The target is an anti-sigma factor antagonist from a Spirochaetota bacterium.

Target sequence: MNIKHEIKDRVLIISIEGELISPQALDTDKHIIALIEKEKKERVIIDLTKVDFIDSTGLGILVTIRLYCKKNKILFATVGVNEKIKRTFTVTEMTSFLNIHDTIDKLL

Starting nanobody, numbered sequentially along the chain: QVQLVESGGGLVQAGGSLRLSCAASGFTEIIIQMRWYRQAPGKEREWVAAITGDGDETYYADSVKGRFTISRDNAKNTVYLQMNSLKPEDTAVYYCNVLYLAPGRRVAEYWGQGTQVTVSA

A model of the two together, with the target as the first chain:
């Protein structure tokens, strides 16, 4: 699992590649939160375009980052979910909570 | 022991109102959302409304927007669903649901037993 980031204006874009599942995804939230603290941007977008699978731990990691952003008044959004992951979000009713969008274009 | 206790269901005429309550106890983990679902006979369970664990944000299914209001009493750890302008289509068993972070960052749910709401024409 790989994590990359880029900065566009006031937006920190974090791209995850691979599987967001236990055990390999453990501590991903700590890594991403440290990056958010370092870059101090007004908005964070998690790009899941290259994520193949998310389990309940992967979902919990996204929740943890979203809760951190809320506490620190950082705007949070998620983009690039495939149809399998979209069904996971629908079943858990997390679409609104994770602010899911099809593409990044409307968020910039 | 984690417990969810729903109350407030009953029979009401179309256009009427009901207020559902769900008292949550025994949670030691972080609550992500407290939610209401409903299931009509012969249909799949559907999400109705949610409120965040901190109480700051609310979300609604399109079918109930403007008619239903979810709220929370933080001191009592109780969530409410105020249902106004009720329609026969709102007839269902209403379930309370808590979404929480279990150990290991795992998202998990706890379901209540449900309360019947019947809306007559």
């Amino acid at each position: 699992m790989n994590i990359k980031h880029e900065i566009k204006d006031r937006v920190l874009i974090i791209s995850i590649e691979g599987e967001l599942i236990s055990p390999q995804a453990l501590d991903t939230d700590k890594h991403i939160i440290a990056l958010i603290e370092k870059e101090k941007k007004e908005r964070v977008i998690i790009d899941l375009t290259k994520v193949d699978f998310i389990d309940s731990t992967g979902l919990g990691i996204l929740v943890t980052i979203r809760l951190y952003c809320k506490k620190n008044k950082i705007l949070f959004a998620t983009v690039g979910v495939n149809e399998k992951i979209k069904r996971t979000f629908t079943v858990t009713e997390m679409t609104s909570f994770l602010n899911i969008h099809d593409t990044i274009d409307k968020l910039l | 022991q984690v417990q969810l206790v729903e109350s407030g269901g009953g029979l009401v005429q179309a256009g009427g109102s009901l207020r559902l309550s769900c008292a949550a106890s025994g949670f030691t983990e972080i609550i992500i959302q407290m939610r209401w679902y409903r299931q009509a006979p012969g249909k799949e369970r559907e999400w109705v409304a949610a409120i965040t664990g901190d109480g700051d944000e609310t979300y609604y299914a399109d079918s109930v927007k403007g008619r239903f209001t979810i709220s929370r009493d933080n001191a009592k750890n109780t969530v409410y669903l105020q249902m106004n302008s009720l329609k026969p289509e709102d007839t269902a068993v209403y379930y309370c649901n808590v979404l929480y972070l279990a150990p290991g960052r795992r998202v998990a749910e706890y379901w209540g037993q449900g309360t019947q709401v019947t809306v007559s024409a």

All structures and binding outcomes here are computed, not measured.

## Variant 1

Problem: How does R106L, in the binder's CDR3, compare with the starting design?

Solution: It is predicted to bind worse. Arg106 rests against target Ser56, while leucine reaches Thr57 too. Elsewhere, a few contacts form, but binder Asp54 loses its salt bridge to target Lys70, and binder Leu101 and Val107 lose contacts with target Val63 and Ser56. A purely hydrophobic side chain may suit these hydroxyl-bearing neighbors poorly.

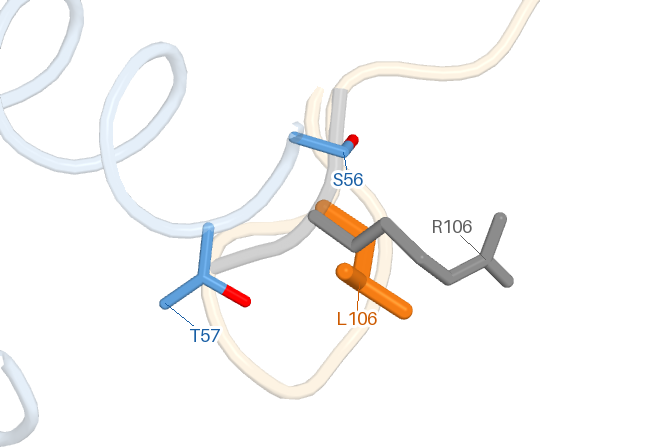
R106L beside target Ser56 and Thr57, with the old side chain gray, the new one orange and target residues blue. These views use one predicted model apiece and draw its polar contacts as dashes; the text counts only contacts that most of the models share.

## Variant 2

Problem: What follows from I32Y/Q33R in CDR1?

Solution: The pair is computed to be strongly unfavorable. In the parent sequence, Ile32 sits against the hydrophobic target residues Val63 and Phe97, while Gln33 only grazes target Glu93 and Phe97. The variant cannot be placed reliably on the target. Crowding by the larger side chains is plausible, but neither change is tested alone.

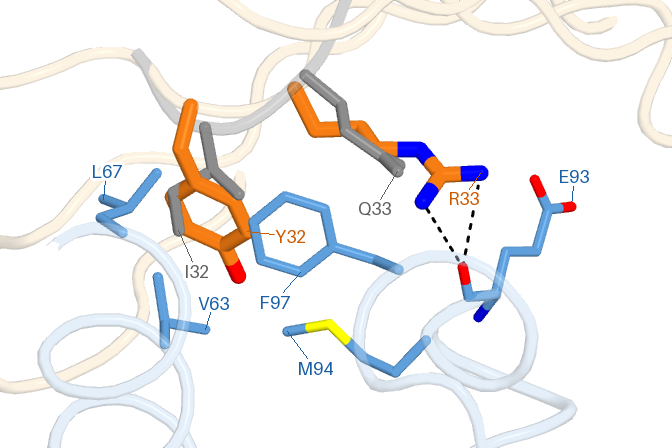
I32Y/Q33R near target Val63, Glu93 and Phe97.

## Variant 3

Problem: What does G104N do in CDR3?

Solution: Predicted binding is about the same. Gly104 brushes target Leu26 and Thr57, and asparagine brushes only Thr57. The position seems too peripheral for this change to matter, and glycine stays.

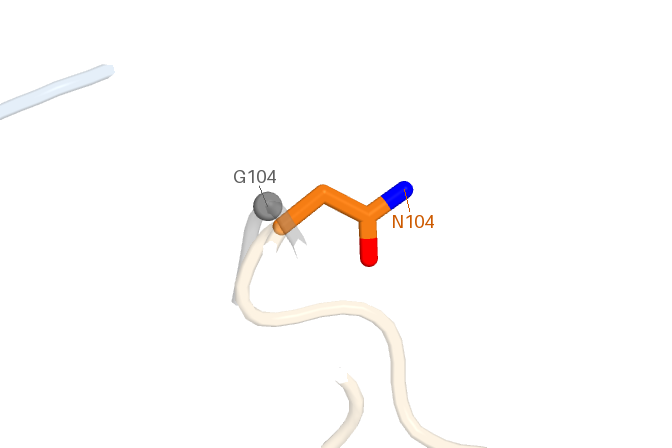
G104N, with no target residue close enough to be drawn.

## Variant 4

Problem: How does R105P, in CDR3, fare?

Solution: This variant is predicted to bind better and becomes the parent sequence. Arg105 lies against target Asp29 and forms a salt bridge with it. Proline gives up the charge pairing but keeps the contact, adding target Gly60 and Ile61. Its compact nonpolar ring probably fits this helix surface well and may stiffen the loop, outweighing the lost salt bridge.

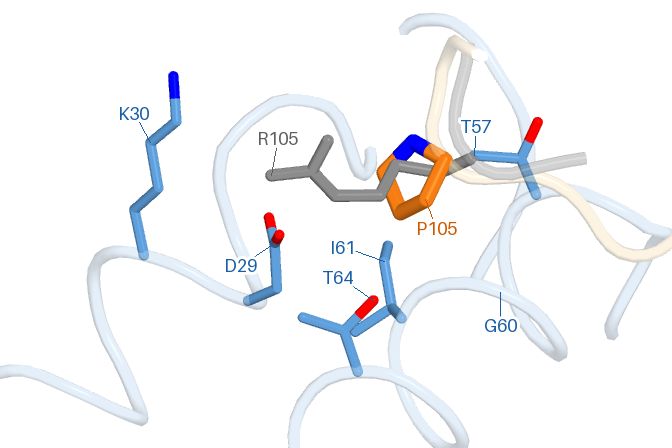
R105P near target Asp29, Gly60 and Ile61.

## Variant 5

Problem: What is the effect of I32Y/G104A, in CDR1 and CDR3?

Solution: Binding is predicted to be far worse. Ile32 contacts target Val63 and Phe97 in the parent sequence, and Gly104 just skims target Leu26. The variant has no dependable bound pose. Both variants carrying Tyr32 behave this way, suggesting that the ring fits poorly, though each includes a second change.

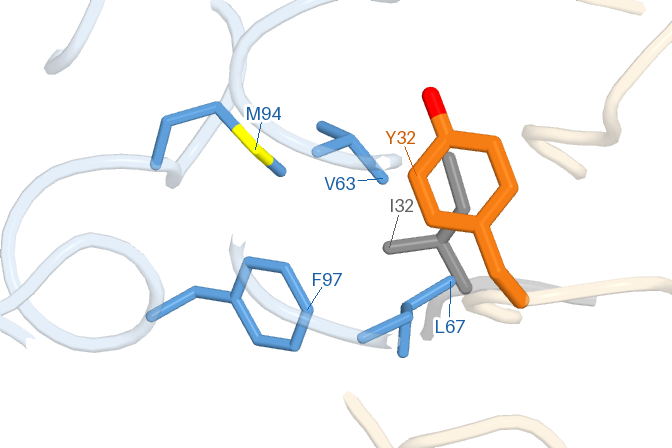
I32Y near target Val63, Leu67, Met94 and Phe97.

## Variant 6

Problem: What happens with I32T/T52S, in CDR1 and CDR2?

Solution: Together they are computed to be strongly unfavorable. Thr32 keeps isoleucine's contact with target Val63 but loses target Phe97. Thr52 also leans on Phe97, whereas serine, a methyl group shorter, makes no lasting contact. Withdrawing nonpolar surface from this ring at two positions probably explains the decline, though each change's share is unknown.

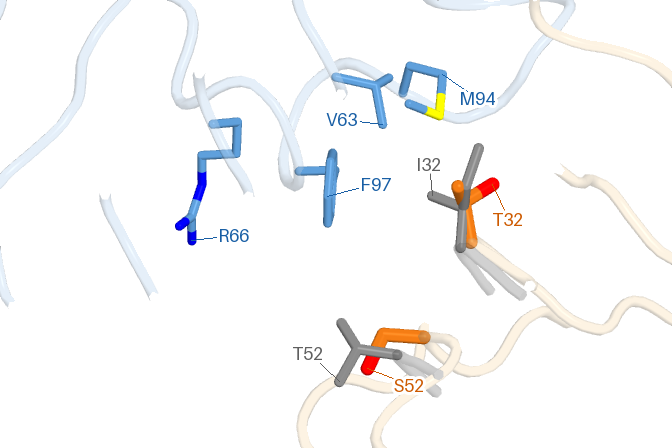
I32T/T52S near target Val63 and Phe97.

## Variant 7

Problem: How does Q33M, in CDR1, affect the prediction?

Solution: The change is computed to be favorable and is carried forward. Glutamine hardly reaches target Glu93 and Phe97, while methionine settles against Phe97. Its flexible, sulfur-containing side chain suits an aromatic neighbor, and the closer packing is the likely benefit.

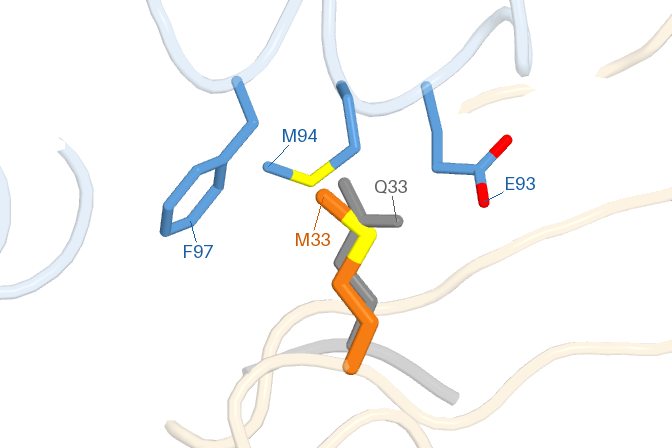
Q33M near target Glu93, Met94 and Phe97.

## Variant 8

Problem: What does M33E do at the same position?

Solution: Predicted binding is essentially unchanged, so methionine stays. Glutamate also lies against target Phe97, presumably through its methylene groups. Reaching the ring may therefore matter more than being hydrophobic throughout.

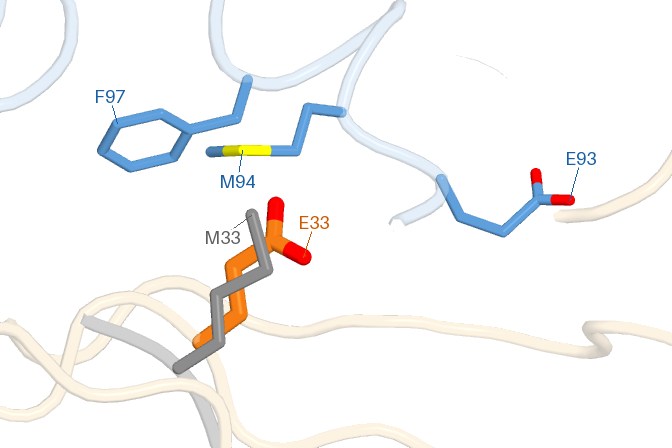
M33E near target Glu93, Met94 and Phe97.

## Variant 9

Problem: How does A50V/L101W, in CDR2 and CDR3, compare with the parent sequence?

Solution: It is predicted to bind far worse. In the parent sequence, Ala50 has no persistent target contact, and Leu101 lies against target Gly60 and Val63. No trustworthy complex emerges for the variant. Tryptophan may be too bulky against that helix, but the valine could also contribute.

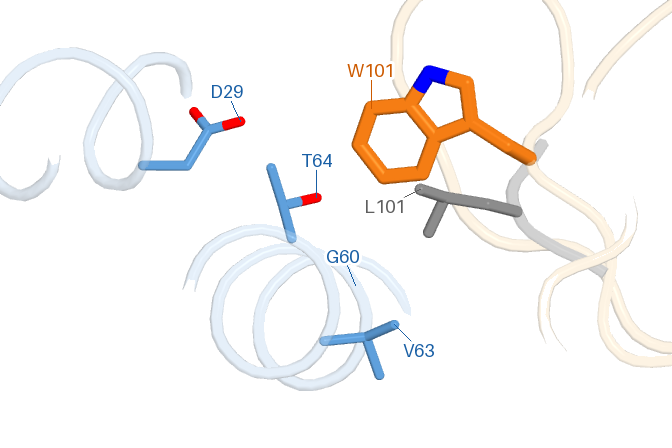
L101W near target Gly60, Val63 and Thr64.

## Variant 10

Problem: What comes of E29D/V107A, in CDR1 and CDR3?

Solution: Better binding is predicted, and both changes enter the parent sequence. Neither glutamate nor aspartate at binder position 29 holds a target contact. Ala107, like valine, touches target Leu59 and makes a backbone-to-backbone hydrogen bond with target Ser56, which needs no particular side chain. Binder Leu101 loses its contact with target Val63. These contacts do not explain the gain, and neither change can be credited alone.

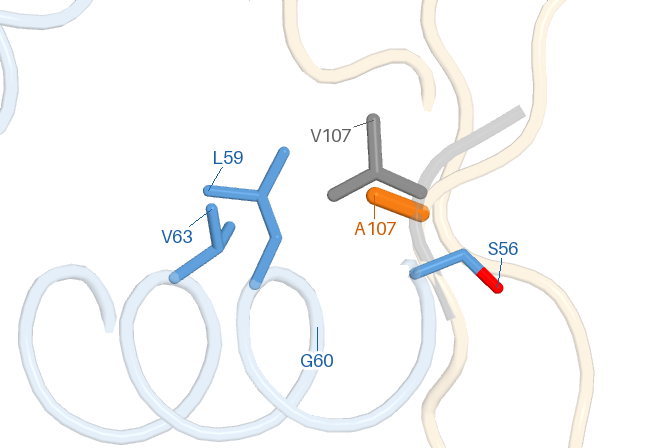
V107A near target Ser56 and Leu59.

## Variant 11

Problem: What is predicted for I32L/D54R, in CDR1 and CDR2?

Solution: The combination is computed to be strongly unfavorable. In the parent sequence, Ile32 meets target Val63 and Phe97, and Asp54 forms a salt bridge with target Lys70. The variant's placement is uncertain. Arginine could repel that lysine, and leucine's different branching could disturb the hydrophobic fit, but the effects cannot be separated.

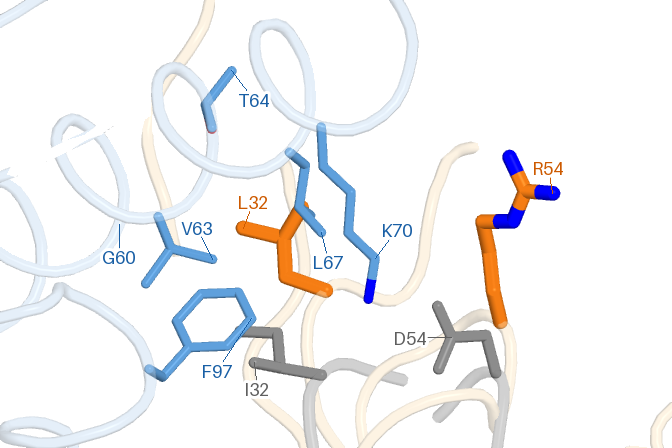
I32L/D54R near target Val63, Lys70 and Phe97.

## Variant 12

Problem: How does I30Y/R106S, in CDR1 and CDR3, perform?

Solution: It is predicted to bind about as well as the parent sequence, and neither change is kept. Tyr30 rests on target Leu67, which isoleucine only grazes. Ser106 trades arginine's packing against target Ser56 and Thr57 for a hydrogen bond to Ser56. Both changes may be neutral, or one may offset the other.

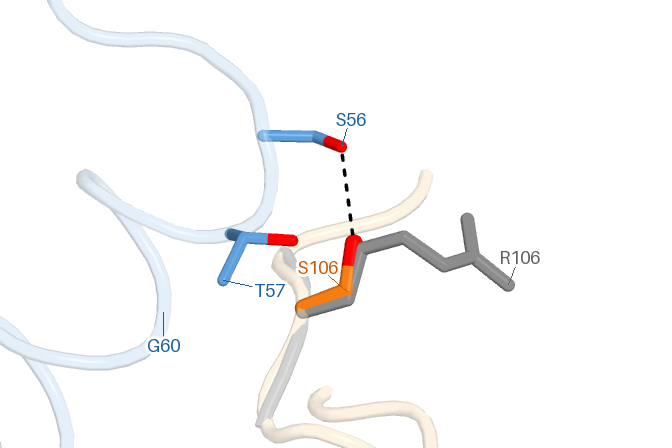
R106S near target Ser56 and Thr57.

## Variant 13

Problem: What happens when M33Q restores the original CDR1 residue?

Solution: The reversal is computed to be strongly unfavorable. Met33 now lies against both target Glu93 and Phe97, which glutamine scarcely touches. Binder Arg35 loses its packing and salt bridge with Glu93, gaining a hydrogen bond to the backbone of target Thr92, while binder Trp47 loses contact with Thr92. Position 33 thus seems to support its neighbors' contacts too. Why the similarly shaped glutamate is tolerated in an earlier parent sequence remains unclear.

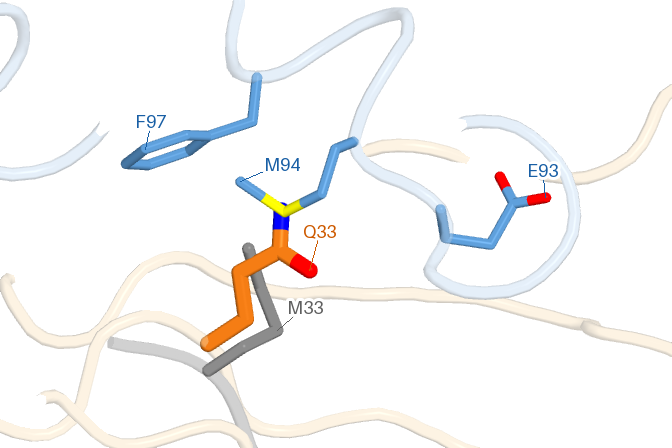
M33Q near target Glu93, Met94 and Phe97.

## Variant 14

Problem: What is the outcome of L101F in CDR3?

Solution: Far worse binding is predicted. Leu101 touches target Gly60, and phenylalanine extends to Val63 and Leu67 as well. However, binder Ile32, Leu99 and Pro105 lose their contacts with target Phe97, Met94 and Gly60, respectively. The ring may wedge the surfaces apart, a reading consistent with the variant containing Trp101. Extra contacts at one residue can cost others nearby.

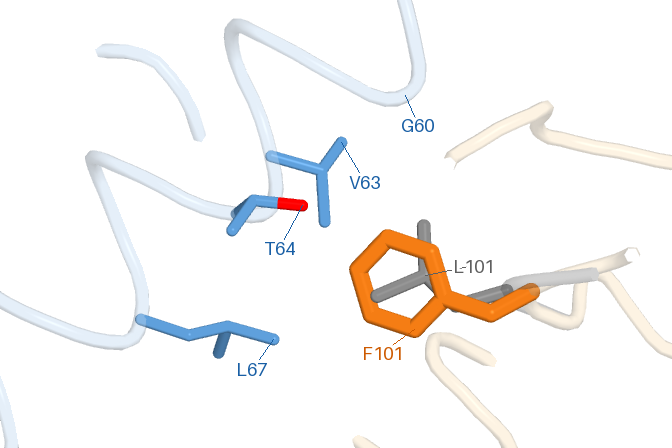
L101F near target Gly60, Val63 and Leu67.

## Variant 15

Problem: How does R35S, in CDR1, fare?

Solution: It is computed to be unfavorable. Arg35 runs alongside target Glu93 and forms a salt bridge with it, whereas serine offers only a hydrogen bond to that residue. A short, neutral side chain apparently cannot replace arginine's combination of charge and contact surface.

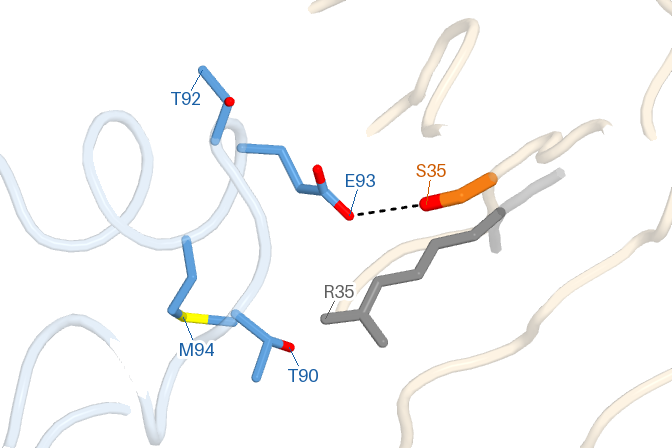
R35S near target Thr92 and Glu93.

## Variant 16

Problem: What does R106Q/A107Q do in CDR3?

Solution: This variant is predicted to bind far worse. In the parent sequence, Arg106 covers target Ser56 and Thr57, while Ala107 touches target Leu59 and hydrogen-bonds to Ser56 through the backbone. No reliable binding arrangement is found for the variant. Glutamine may be too long or polar at 107, where alanine and valine both fit, but the change at 106 could share responsibility.

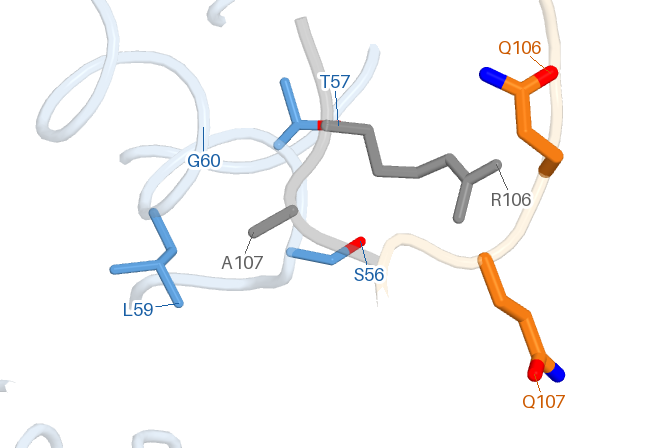
R106Q/A107Q laid onto the parent sequence's pose, near target Ser56, Thr57 and Leu59.

## Variant 17

Problem: What is the effect of Y59M in CDR2?

Solution: The change is computed to be strongly unfavorable. Tyr59 spans target Glu93, Ser96 and Phe97, while methionine retains only Glu93. Binder Leu101 regains target Val63, but binder Trp47 loses its hydrogen bond to Glu93 and binder Leu99 loses target Met94. Tyrosine's broad, rigid ring probably covers this patch in a way a flexible chain cannot.

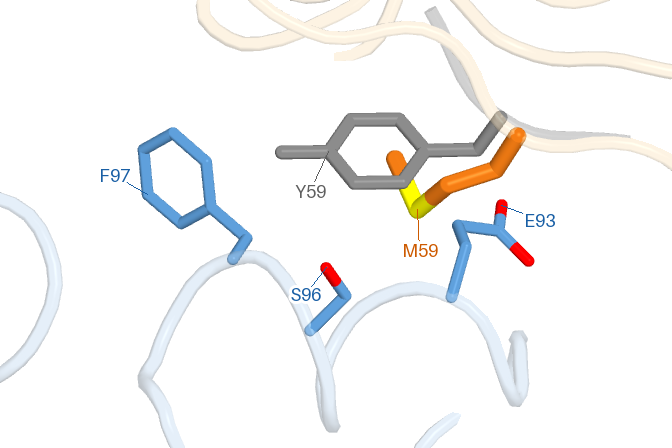
Y59M near target Glu93, Ser96 and Phe97.

## What the predictions favor

The best design is variant 10, carrying E29D/Q33M/R105P/V107A. It has a confidently modelled interface and is predicted to bind far better than the starting nanobody.

Final sequence: QVQLVESGGGLVQAGGSLRLSCAASGFTDIIIMMRWYRQAPGKEREWVAAITGDGDETYYADSVKGRFTISRDNAKNTVYLQMNSLKPEDTAVYYCNVLYLAPGPRAAEYWGQGTQVTVSA

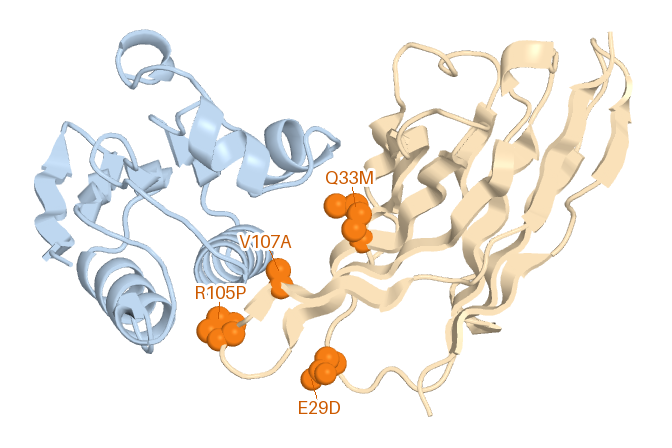
The final complex, with the target pale blue, the binder pale orange and side chains that differ from the start shown as orange spheres.

The predictions favor close packing around target Phe97, supplied by binder Ile32, Met33, Thr52 and Tyr59. Position 33 needs a side chain that reaches the ring, as methionine and glutamate do, and position 59 prefers tyrosine to methionine. Isoleucine, which also meets target Val63, is the safest choice at 32, although its replacements all come with a second change.

Charged target residues call for complementary partners. Target Glu93 favors the long, positive Arg35, with binder Trp47 and Ala50 alongside. Binder Asp54 and Asp56 pair with target Lys70, and binder Glu57 with target Arg66, though none of these acidic residues is tested alone.

Along the target helix from Ser56 to Ile61, the predictions favor modest nonpolar side chains: Leu101, Pro105 and Ala107, the last with its backbone hydrogen bond to Ser56. Binder Leu99 adds contact with target Met94. Arginine suits position 106, and serine may be tolerated there.

The changes to avoid are aromatic bulk at 101, glutamine at 33, serine at 35, methionine at 59 and leucine at 106. Paired changes also argue, less conclusively, against tyrosine at 32, shrinking both 32 and 52, a positive charge at 54 and glutamine at 107.